# Nanobody variants against a molybdopterin synthase sulfur carrier subunit

The nanobody covered a mixed surface on its target, the sulfur carrier subunit of bacterial molybdopterin synthase. Strands supplied a hydrophobic patch of leucine, isoleucine and phenylalanine, with acidic side chains alongside. A lysine-bearing helix, several loops and the C-terminal tail completed the site.

Target sequence: MINQEITPGFITVEFLGIPKLKAGVPFCKAPAGSLSSIINNLKNRFPKLSQEFLPSPSGKSHVLYSLNGDYFLNDPDTILLDGQQLLIISADAGG

Starting nanobody: EVQLVESGGGLVQPGRSLTLSCAASGFTVSRVVMTWYRQAPGKQRELVAFIFRRILHDADSVKGRFTISRDNAKNSIYLQMNSLRPEDTALYYCAADLTSYEYDGPYELYWGQGTQVTVSS

Predicted structure:
Amino acid sequence: MINQEITPGFITVEFLGIPKLKAGVPFCKAPAGSLSSIINNLKNRFPKLSQEFLPSPSGKSHVLYSLNGDYFLNDPDTILLDGQQLLIISADAGG
Amino acid sequence: EVQLVESGGGLVQPGRSLTLSCAASGFTVSRVVMTWYRQAPGKQRELVAFIFRRILHDADSVKGRFTISRDNAKNSIYLQMNSLRPEDTALYYCAADLTSYEYDGPYELYWGQGTQVTVSS
């Protein structure tokens, strides 16, 4: 057991619109870290949000990412910290 | 009861501007994703812009020409349309995604009746 690491924090992921339907829940917790690591965590946990619906942040996708609803995130290396909220919102008509 | 009422449409010349309004009742616009859609004759409805909290998004087809805004005191959203072109001619709808407010079973998007915008010489 490694006793010297600080336990990483957690963020809240909120799903809005079609992402909410595909995830089957309105929100979940994920380990804090880079946007790309959080997205990979979500792809593994929510298969219906997989490659077709939630591609990597470096490619064009049908979803948008926002920190707390304050601004959009476009850089996959952006670090999210303990207690922050990531919104995943449909960019298309969806319906 | 949820109600969305669009207004401000009309006939305008290319290059001119219009402001569309959408007055909402039965819910609080600042708590949900609010969207402008448009539908031209014979075409599918397309997203124009949305607003949620402090983030705004406009579709590529209107990028830089249309701006969505919100007035919480009037429980309303607006669409400022600048540099209008004939291809912007459409019926414009205000829509509210009440599932972003609370999870309540199936996805449900509420629509207004629409307001017509016609851009012609």

All structures and binding outcomes described here were computed, and none came from an assay. Residues are numbered sequentially along each chain, without an antibody numbering scheme.

Of the binder's complementarity-determining regions (CDRs), CDR2 initially lay across the target's strands, while CDR3 reached the helix. In the framework, Tyr37 and Leu47 met the target's tail, and Asp60 formed a salt bridge with target Lys60. Each round made replacements in the parent, the best design up to that point, and was judged against it.

## Round 1: arginine 54 to threonine

Arg54 in CDR2 lay against target Asp70 and formed a salt bridge with it, while its backbone hydrogen-bonded to that of target Gly69. With threonine, predicted affinity decreased sharply, and the parent was kept. No reliable bound arrangement emerged. A short, neutral side chain probably could not reproduce arginine's reach or its attraction to the aspartate.

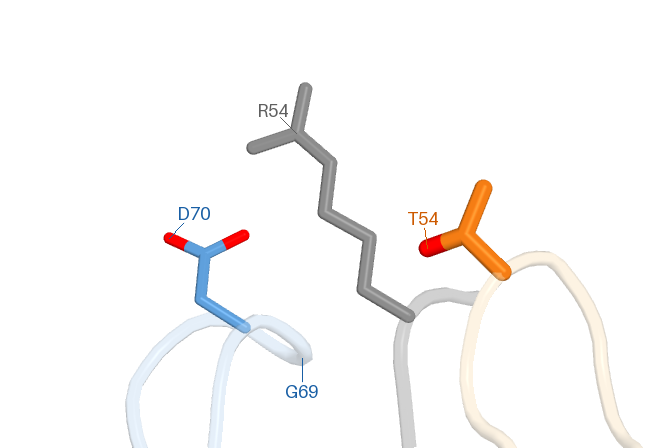
Arginine 54 to threonine, with the old side chain gray, the new one orange, and target Gly69 and Asp70 blue. Dashes in these pictures mark polar contacts in a single prediction; the text counts only contacts that most of the models share.

## Round 2: phenylalanine 50 to tryptophan, aspartate 97 to serine

Phe50 in CDR2 rested on target Leu64 and Ile89, whereas Asp97 in CDR3 only grazed target Gly17. Replacing both made the modelled interaction much weaker, and the pair was dropped. The binder could not be placed with confidence. Tryptophan may have crowded the hydrophobic patch, but its effect could not be separated from serine's.

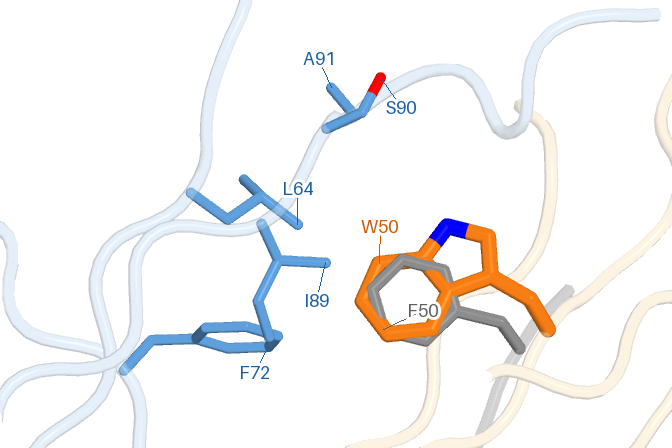
Phenylalanine 50 to tryptophan, with target Leu64, Phe72 and Ile89.

## Round 3: leucine 56 to threonine, glycine 105 to leucine

Leu56 in CDR2 brushed target Phe72, and Gly105 in CDR3 had no lasting contact. Predicted affinity increased with these replacements, and both entered the parent. The new residues engaged the target no more than the old ones, although binder Thr99 now leaned on target Lys20. An adjustment of CDR3 was possible, but neither replacement could be credited alone.

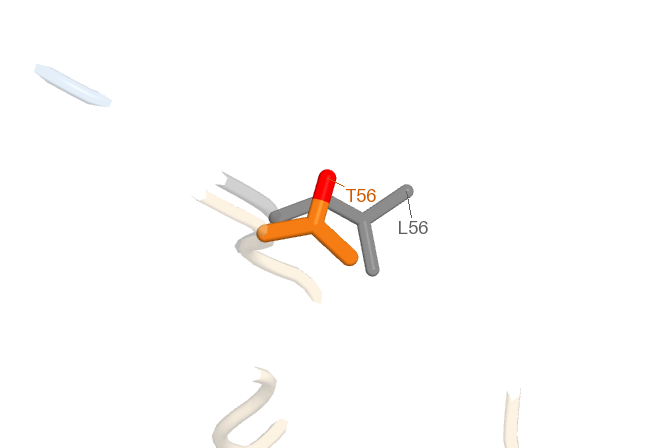
Leucine 56 to threonine, with no target residue close enough to draw.

## Round 4: arginine 53 to methionine, leucine 105 to aspartate

Arg53 in CDR2 formed a salt bridge with target Glu14, hydrogen-bonded to target Gln85 and touched target Gly69. Binder Leu105 had no steady partner. Together the replacements were expected to hurt and were discarded. Met53 kept only the glycine contact, and Asp105 made none that lasted. Losing arginine's polar interactions was a plausible cause, though the added negative charge may also have mattered.

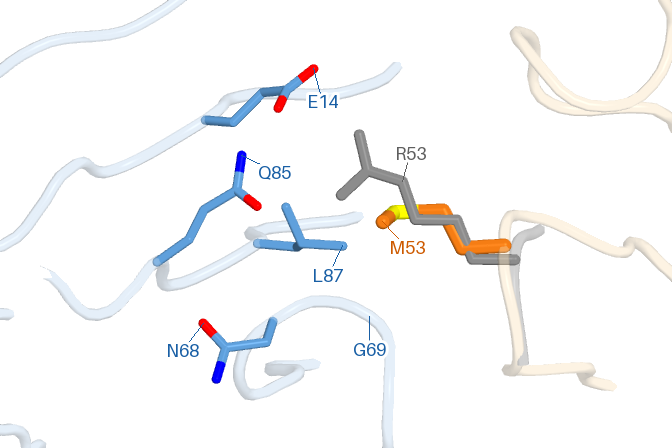
Arginine 53 to methionine, with target Glu14, Gly69 and Gln85.

## Round 5: arginine 54 to leucine, isoleucine 55 to valine

Binder Arg54 engaged target Gly69 and Asp70, while neighboring Ile55 lay along the target from Gly69 to Phe72. The modelled interaction became far weaker after the double replacement, so the parent stood. No dependable complex was obtained. Removing a charge while shortening the adjacent side chain may have loosened this stretch of CDR2.

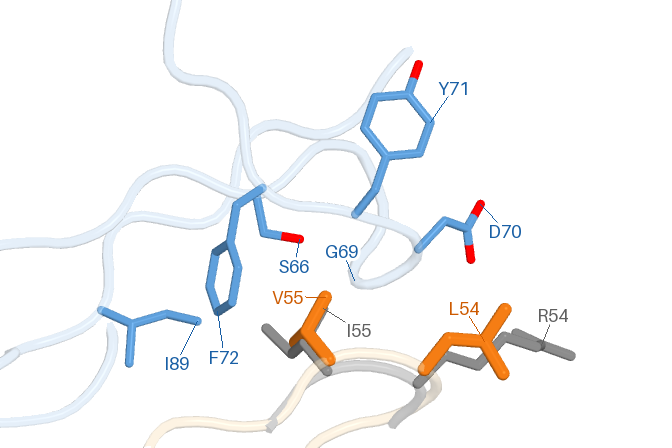
Arginine 54 to leucine and isoleucine 55 to valine, with target Gly69, Asp70, Tyr71 and Phe72.

## Round 6: aspartate 58 to tyrosine, glutamate 102 to aspartate

Neither Asp58 in CDR2 nor Glu102 in CDR3 touched the target consistently. Their replacement increased predicted affinity, and both changes were carried forward. Tyr58 and Asp102 also lacked steady partners, so direct contacts did not explain the gain.

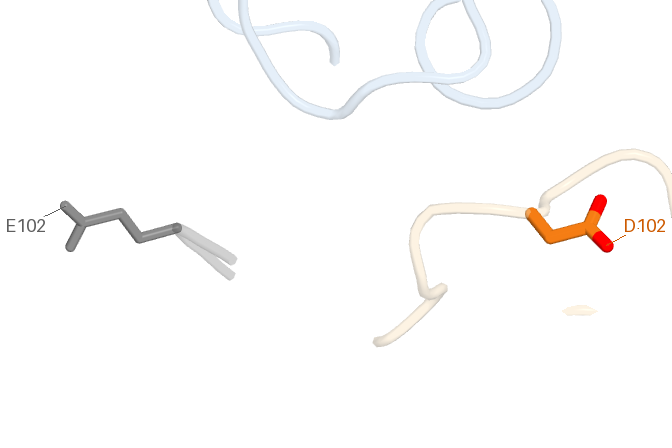
Glutamate 102 to aspartate, with the old binder overlaid on the new pose and no target residue near enough to draw.

## Round 7: tyrosine 101 to isoleucine

Tyr101 in CDR3 had no persistent target contact. Isoleucine left predicted affinity essentially unchanged and was not adopted. It found no partner either, suggesting that the aromatic ring had contributed little to the interface.

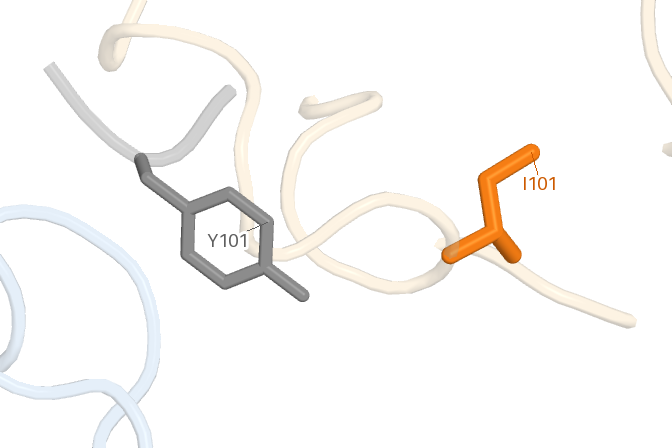
Tyrosine 101 to isoleucine, with the old binder overlaid on the new pose and no target residue within drawing range.

## Round 8: threonine 99 to valine, tyrosine 103 to phenylalanine

Thr99 and Tyr103, both in CDR3, lightly touched target Lys20, and each replacement removed a hydroxyl group. The modelled interaction got weaker, and the parent was retained. The binder shifted: Val99 settled against the lysine, Phe103 had no steady contact, and Phe50 reached target Phe72. The added nonpolar contact apparently did not compensate, perhaps because one or both hydroxyls had helped position the loop.

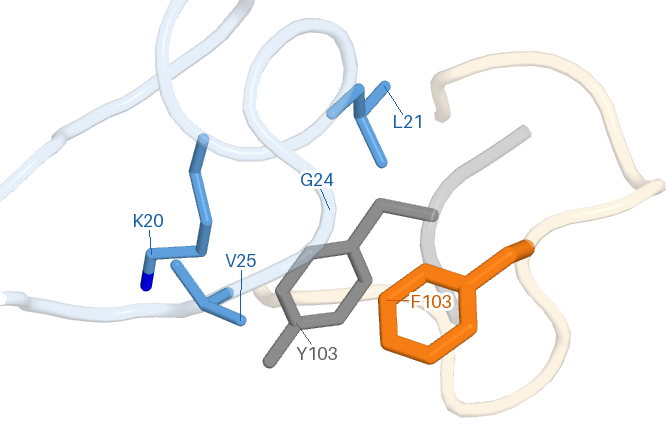
Tyrosine 103 to phenylalanine, with target Lys20, Leu21, Gly24 and Val25.

## Round 9: histidine 57 to asparagine

His57 in CDR2 sat against target Leu64. Predicted affinity decreased with asparagine, so histidine stayed. Asn57 still met the same leucine, leaving no lost partner to explain the result. A small amide may have covered that hydrophobic side chain less well than a ring did.

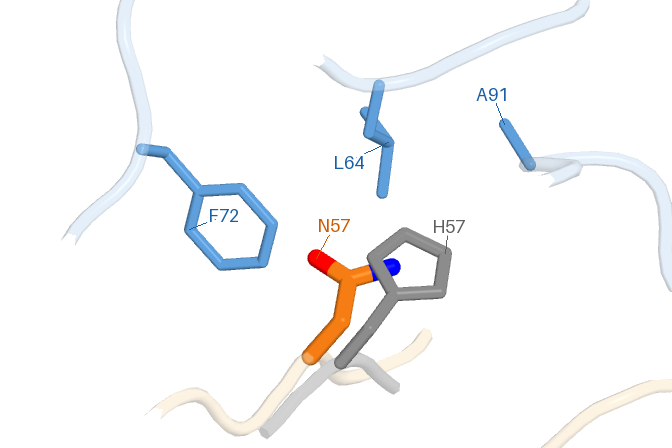
Histidine 57 to asparagine, with target Leu64, Phe72 and Ala91.

## Round 10: valine 33 to leucine

Val33 in CDR1 just reached target Leu16. Leucine strengthened the modelled interaction and joined the parent. Leu33 skimmed target Ile89, and binder Phe50 gained contact with target Phe72. Since leucine's own contact was light, its extra length may have improved how the surrounding side chains fitted the hydrophobic patch.

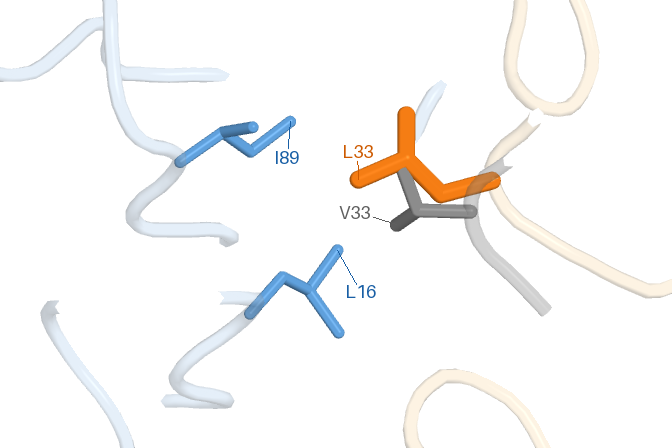
Valine 33 to leucine, with target Leu16 and Ile89.

## Round 11: leucine 105 to tyrosine, tyrosine 107 to arginine

In CDR3, Leu105 now grazed target Lys20, and Tyr107 lay on target Gly17. Predicted affinity fell when both were replaced, and neither change was kept. Tyr105 had no stable contact, and Arg107 only brushed target Lys20, Leu21 and Gly24. Binder Asp97 gained a salt bridge with that lysine, but losing a flat ring against the glycine may have outweighed it.

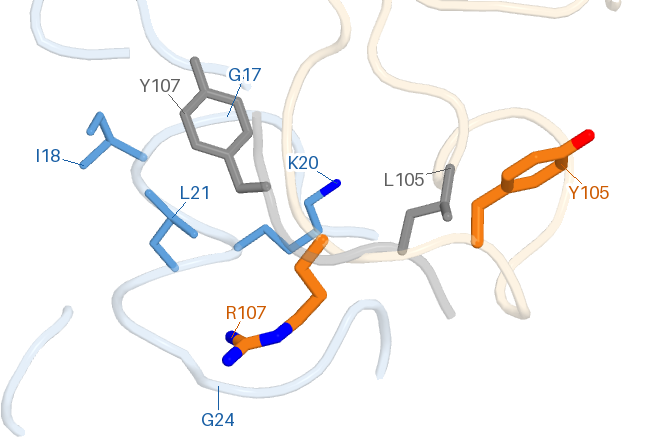
Leucine 105 to tyrosine and tyrosine 107 to arginine, with target Gly17, Lys20 and Leu21.

## Round 12: tyrosine 103 to methionine

In this parent, binder Tyr103 touched target Glu14, Pro26 and Phe27 and hydrogen-bonded to the glutamate. With methionine the modelled interaction was about as strong, and tyrosine was retained.

Met103 still met target Glu14 and Phe27. Binder Leu33 gained contact with target Leu16 and Ile89, binder Tyr37 traded target Ala93 for Ile18, and binder Arg53 lost its salt bridge and hydrogen bond. Hydrophobic gains may have balanced polar losses.

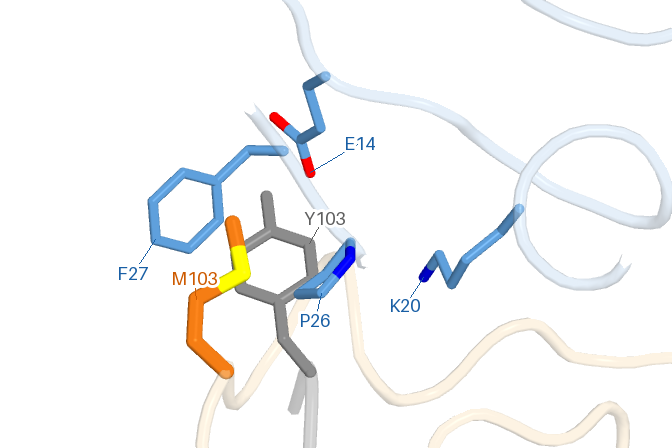
Tyrosine 103 to methionine, with target Glu14, Pro26 and Phe27.

## Round 13: threonine 99 to serine

Binder Thr99 rested against target Lys20. Predicted affinity increased with serine, and this variant became the parent. Ser99 engaged the lysine through a backbone hydrogen bond. Shedding a methyl group while keeping the hydroxyl may have eased the loop's approach, a reading consistent with the earlier variant containing branched, nonpolar valine.

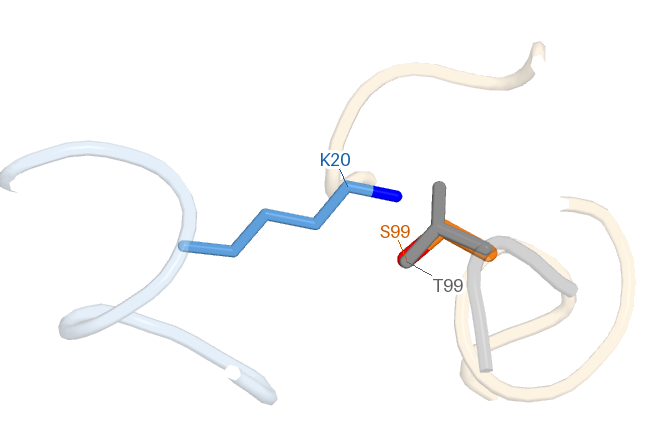
Threonine 99 to serine, with target Lys20.

## Round 14: arginine 54 to glycine, histidine 57 to serine

Binder Arg54 held its backbone hydrogen bond to target Gly69 and touched target Asp70, here without a salt bridge. Binder His57 covered target Leu64. The replacements were expected to hurt severely and were set aside.

Gly54 preserved the backbone bond, but Ser57 only skimmed target Leu64 and Phe72. In CDR3, Tyr103 lost contact with target Glu14, and Leu105 lost a backbone hydrogen bond to target Lys20. The CDR2 backbone bond thus seemed insufficient without substantial side chains around it.

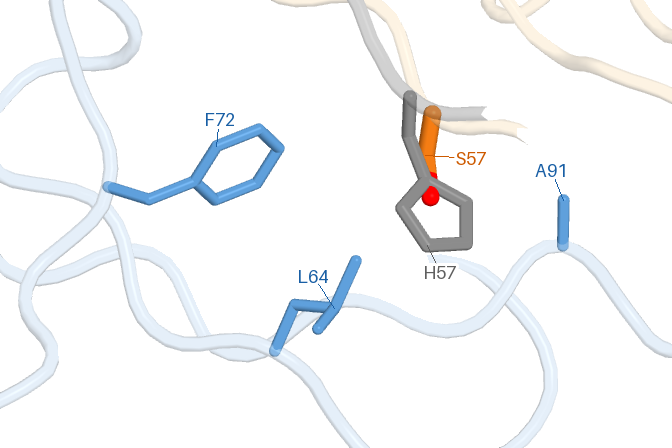
Histidine 57 to serine, with target Leu64, Phe72 and Ala91.

## Round 15: phenylalanine 50 to arginine

Binder Phe50 nestled among target Leu64, Phe72 and Ile89. Arginine caused a large decrease in predicted affinity and was rejected. Arg50 exchanged those contacts for a hydrogen bond to the backbone of target Ser90, while binder Arg54 regained its salt bridge with target Asp70. These polar gains probably could not repay the cost of placing a charge on a hydrophobic surface.

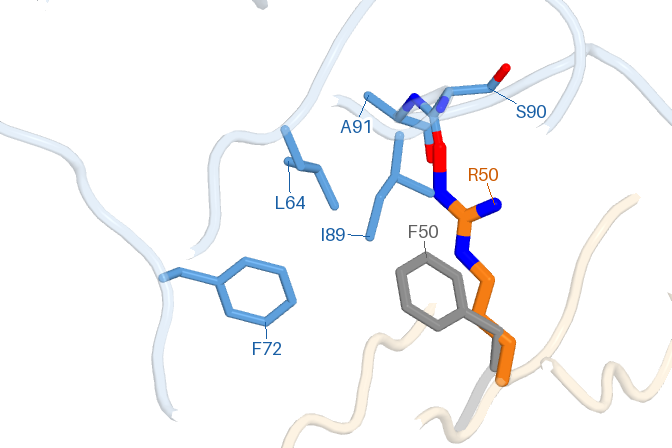
Phenylalanine 50 to arginine, with target Leu64, Phe72, Ile89 and Ser90.

## Round 16: leucine 33 to lysine, serine 100 to tyrosine

Binder Leu33 leaned on target Leu16, and Ser100 in CDR3 lightly met target Glu14 and Leu16. The modelled interaction weakened greatly with the replacements, leaving the parent in place. Lys33 contacted target Ile89, Tyr100 took over target Leu16, and binder Tyr103 lost target Glu14. A charge near the hydrophobic patch, crowding by the new ring, or both could have been responsible.

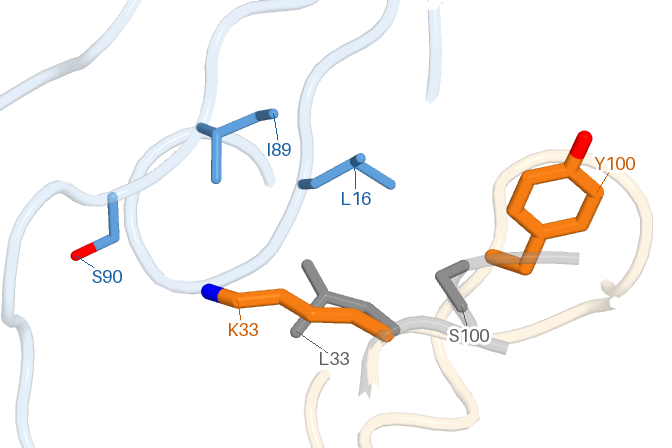
Leucine 33 to lysine and serine 100 to tyrosine, with target Leu16, Ile89 and Ser90.

## Round 17: tyrosine 107 to aspartate

Binder Tyr107 covered target Gly17 and Leu21. Aspartate lowered predicted affinity and was not carried forward. Asp107 formed a salt bridge with target Lys20, but binder Leu105 lost its backbone bond to that lysine. Elsewhere, binder Tyr37 hydrogen-bonded to the backbone of target Ala93, and binder Arg54 paired with target Asp70. Variants with either charge at position 107 had now fared worse, suggesting that this spot suited an aromatic surface.

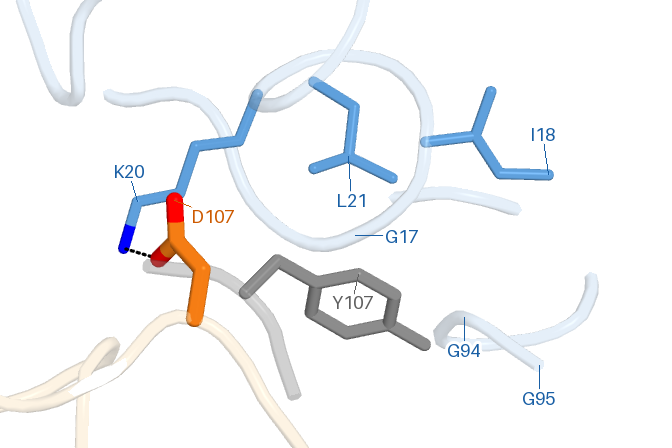
Tyrosine 107 to aspartate, with target Gly17, Lys20 and Leu21.

## Round 18: phenylalanine 52 to tryptophan, aspartate 102 to phenylalanine

Phe52 in CDR2 spanned target Leu16 and Leu87, while binder Asp102 grazed target Lys20. The bulkier pair gave a much weaker modelled interaction and was dropped. Trp52 kept only target Leu16, and Phe102 had no lasting partner, although binder Tyr103 gained a backbone hydrogen bond to the lysine. Tryptophan may have fitted poorly across the leucines, but it was not tested alone.

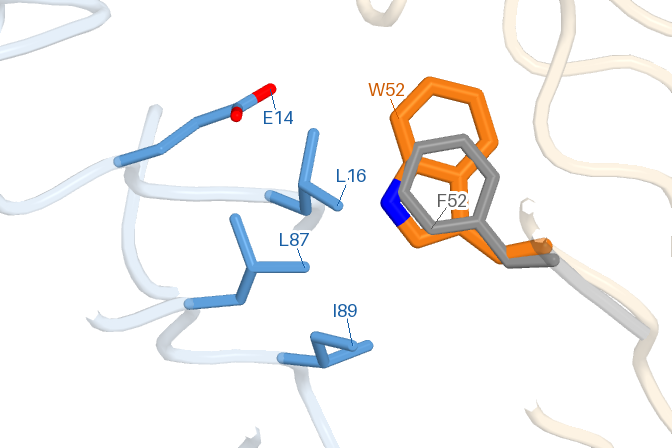
Phenylalanine 52 to tryptophan, with target Leu16, Leu87 and Ile89.

## Round 19: serine 100 to tryptophan

Binder Ser100 made glancing contact with target Glu14 and Leu16. Predicted affinity dropped steeply with tryptophan, so serine remained. Trp100 found no steady partner. Binder Asp97 gained a hydrogen bond to the backbone of target Gly17, but binder Tyr103 lost target Glu14 and binder Leu105 lost its bond to target Lys20. A large ring here probably disturbed CDR3, as tyrosine may have done earlier.

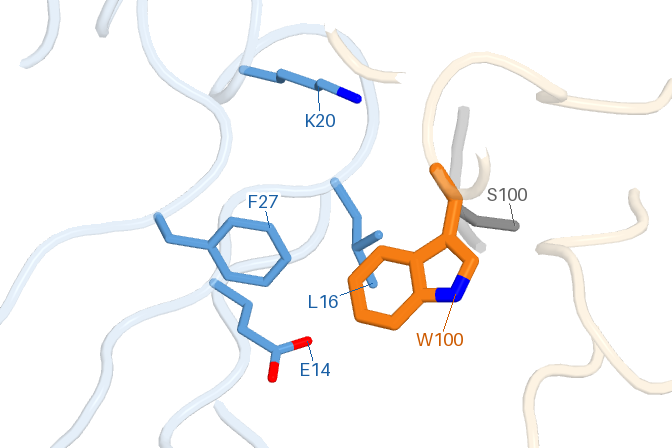
Serine 100 to tryptophan, with target Glu14, Leu16, Lys20 and Phe27.

## The best design

The design from round 13 ranked highest, with predicted affinity far above that of the start and a confidently modelled interface. It carried valine 33 to leucine, leucine 56 to threonine, aspartate 58 to tyrosine, threonine 99 to serine, glutamate 102 to aspartate and glycine 105 to leucine.

Final nanobody: EVQLVESGGGLVQPGRSLTLSCAASGFTVSRVLMTWYRQAPGKQRELVAFIFRRITHYADSVKGRFTISRDNAKNSIYLQMNSLRPEDTALYYCAADLSSYDYDLPYELYWGQGTQVTVSS

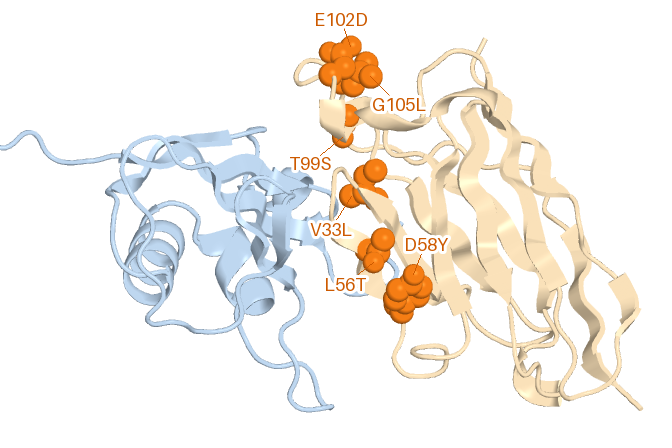
The whole final complex, with the target pale blue, the binder pale orange and side chains that differ from the start as orange spheres.

## What this target wants from a binder

The predictions favored closely fitted hydrophobic side chains over the target's strands: binder Phe50 on target Leu64, Phe72 and Ile89, binder Phe52 on target Leu16 and Leu87, and leucine at binder position 33. Beside these, they favored keeping the binder's Arg53 and Arg54, facing target Glu14 and Asp70, along with its Ile55 and His57.

In CDR3, the predictions favored serines at 99 and 100 and tyrosine at 107, while 101 tolerated isoleucine and 103 tolerated methionine. The retained replacements at binder positions 56, 58, 102 and 105 arrived in pairs, so their separate contributions remained unknown.

The changes to avoid, on these predictions, were charges on the hydrophobic patch or at binder position 107, a large ring at 100, and loss of the CDR2 arginines. Tryptophan at 50 or 52 was also suspect, though each was tried only alongside another replacement. Several variants gained a salt bridge or hydrogen bond yet lost predicted affinity, so each new contact had to be weighed against what it displaced.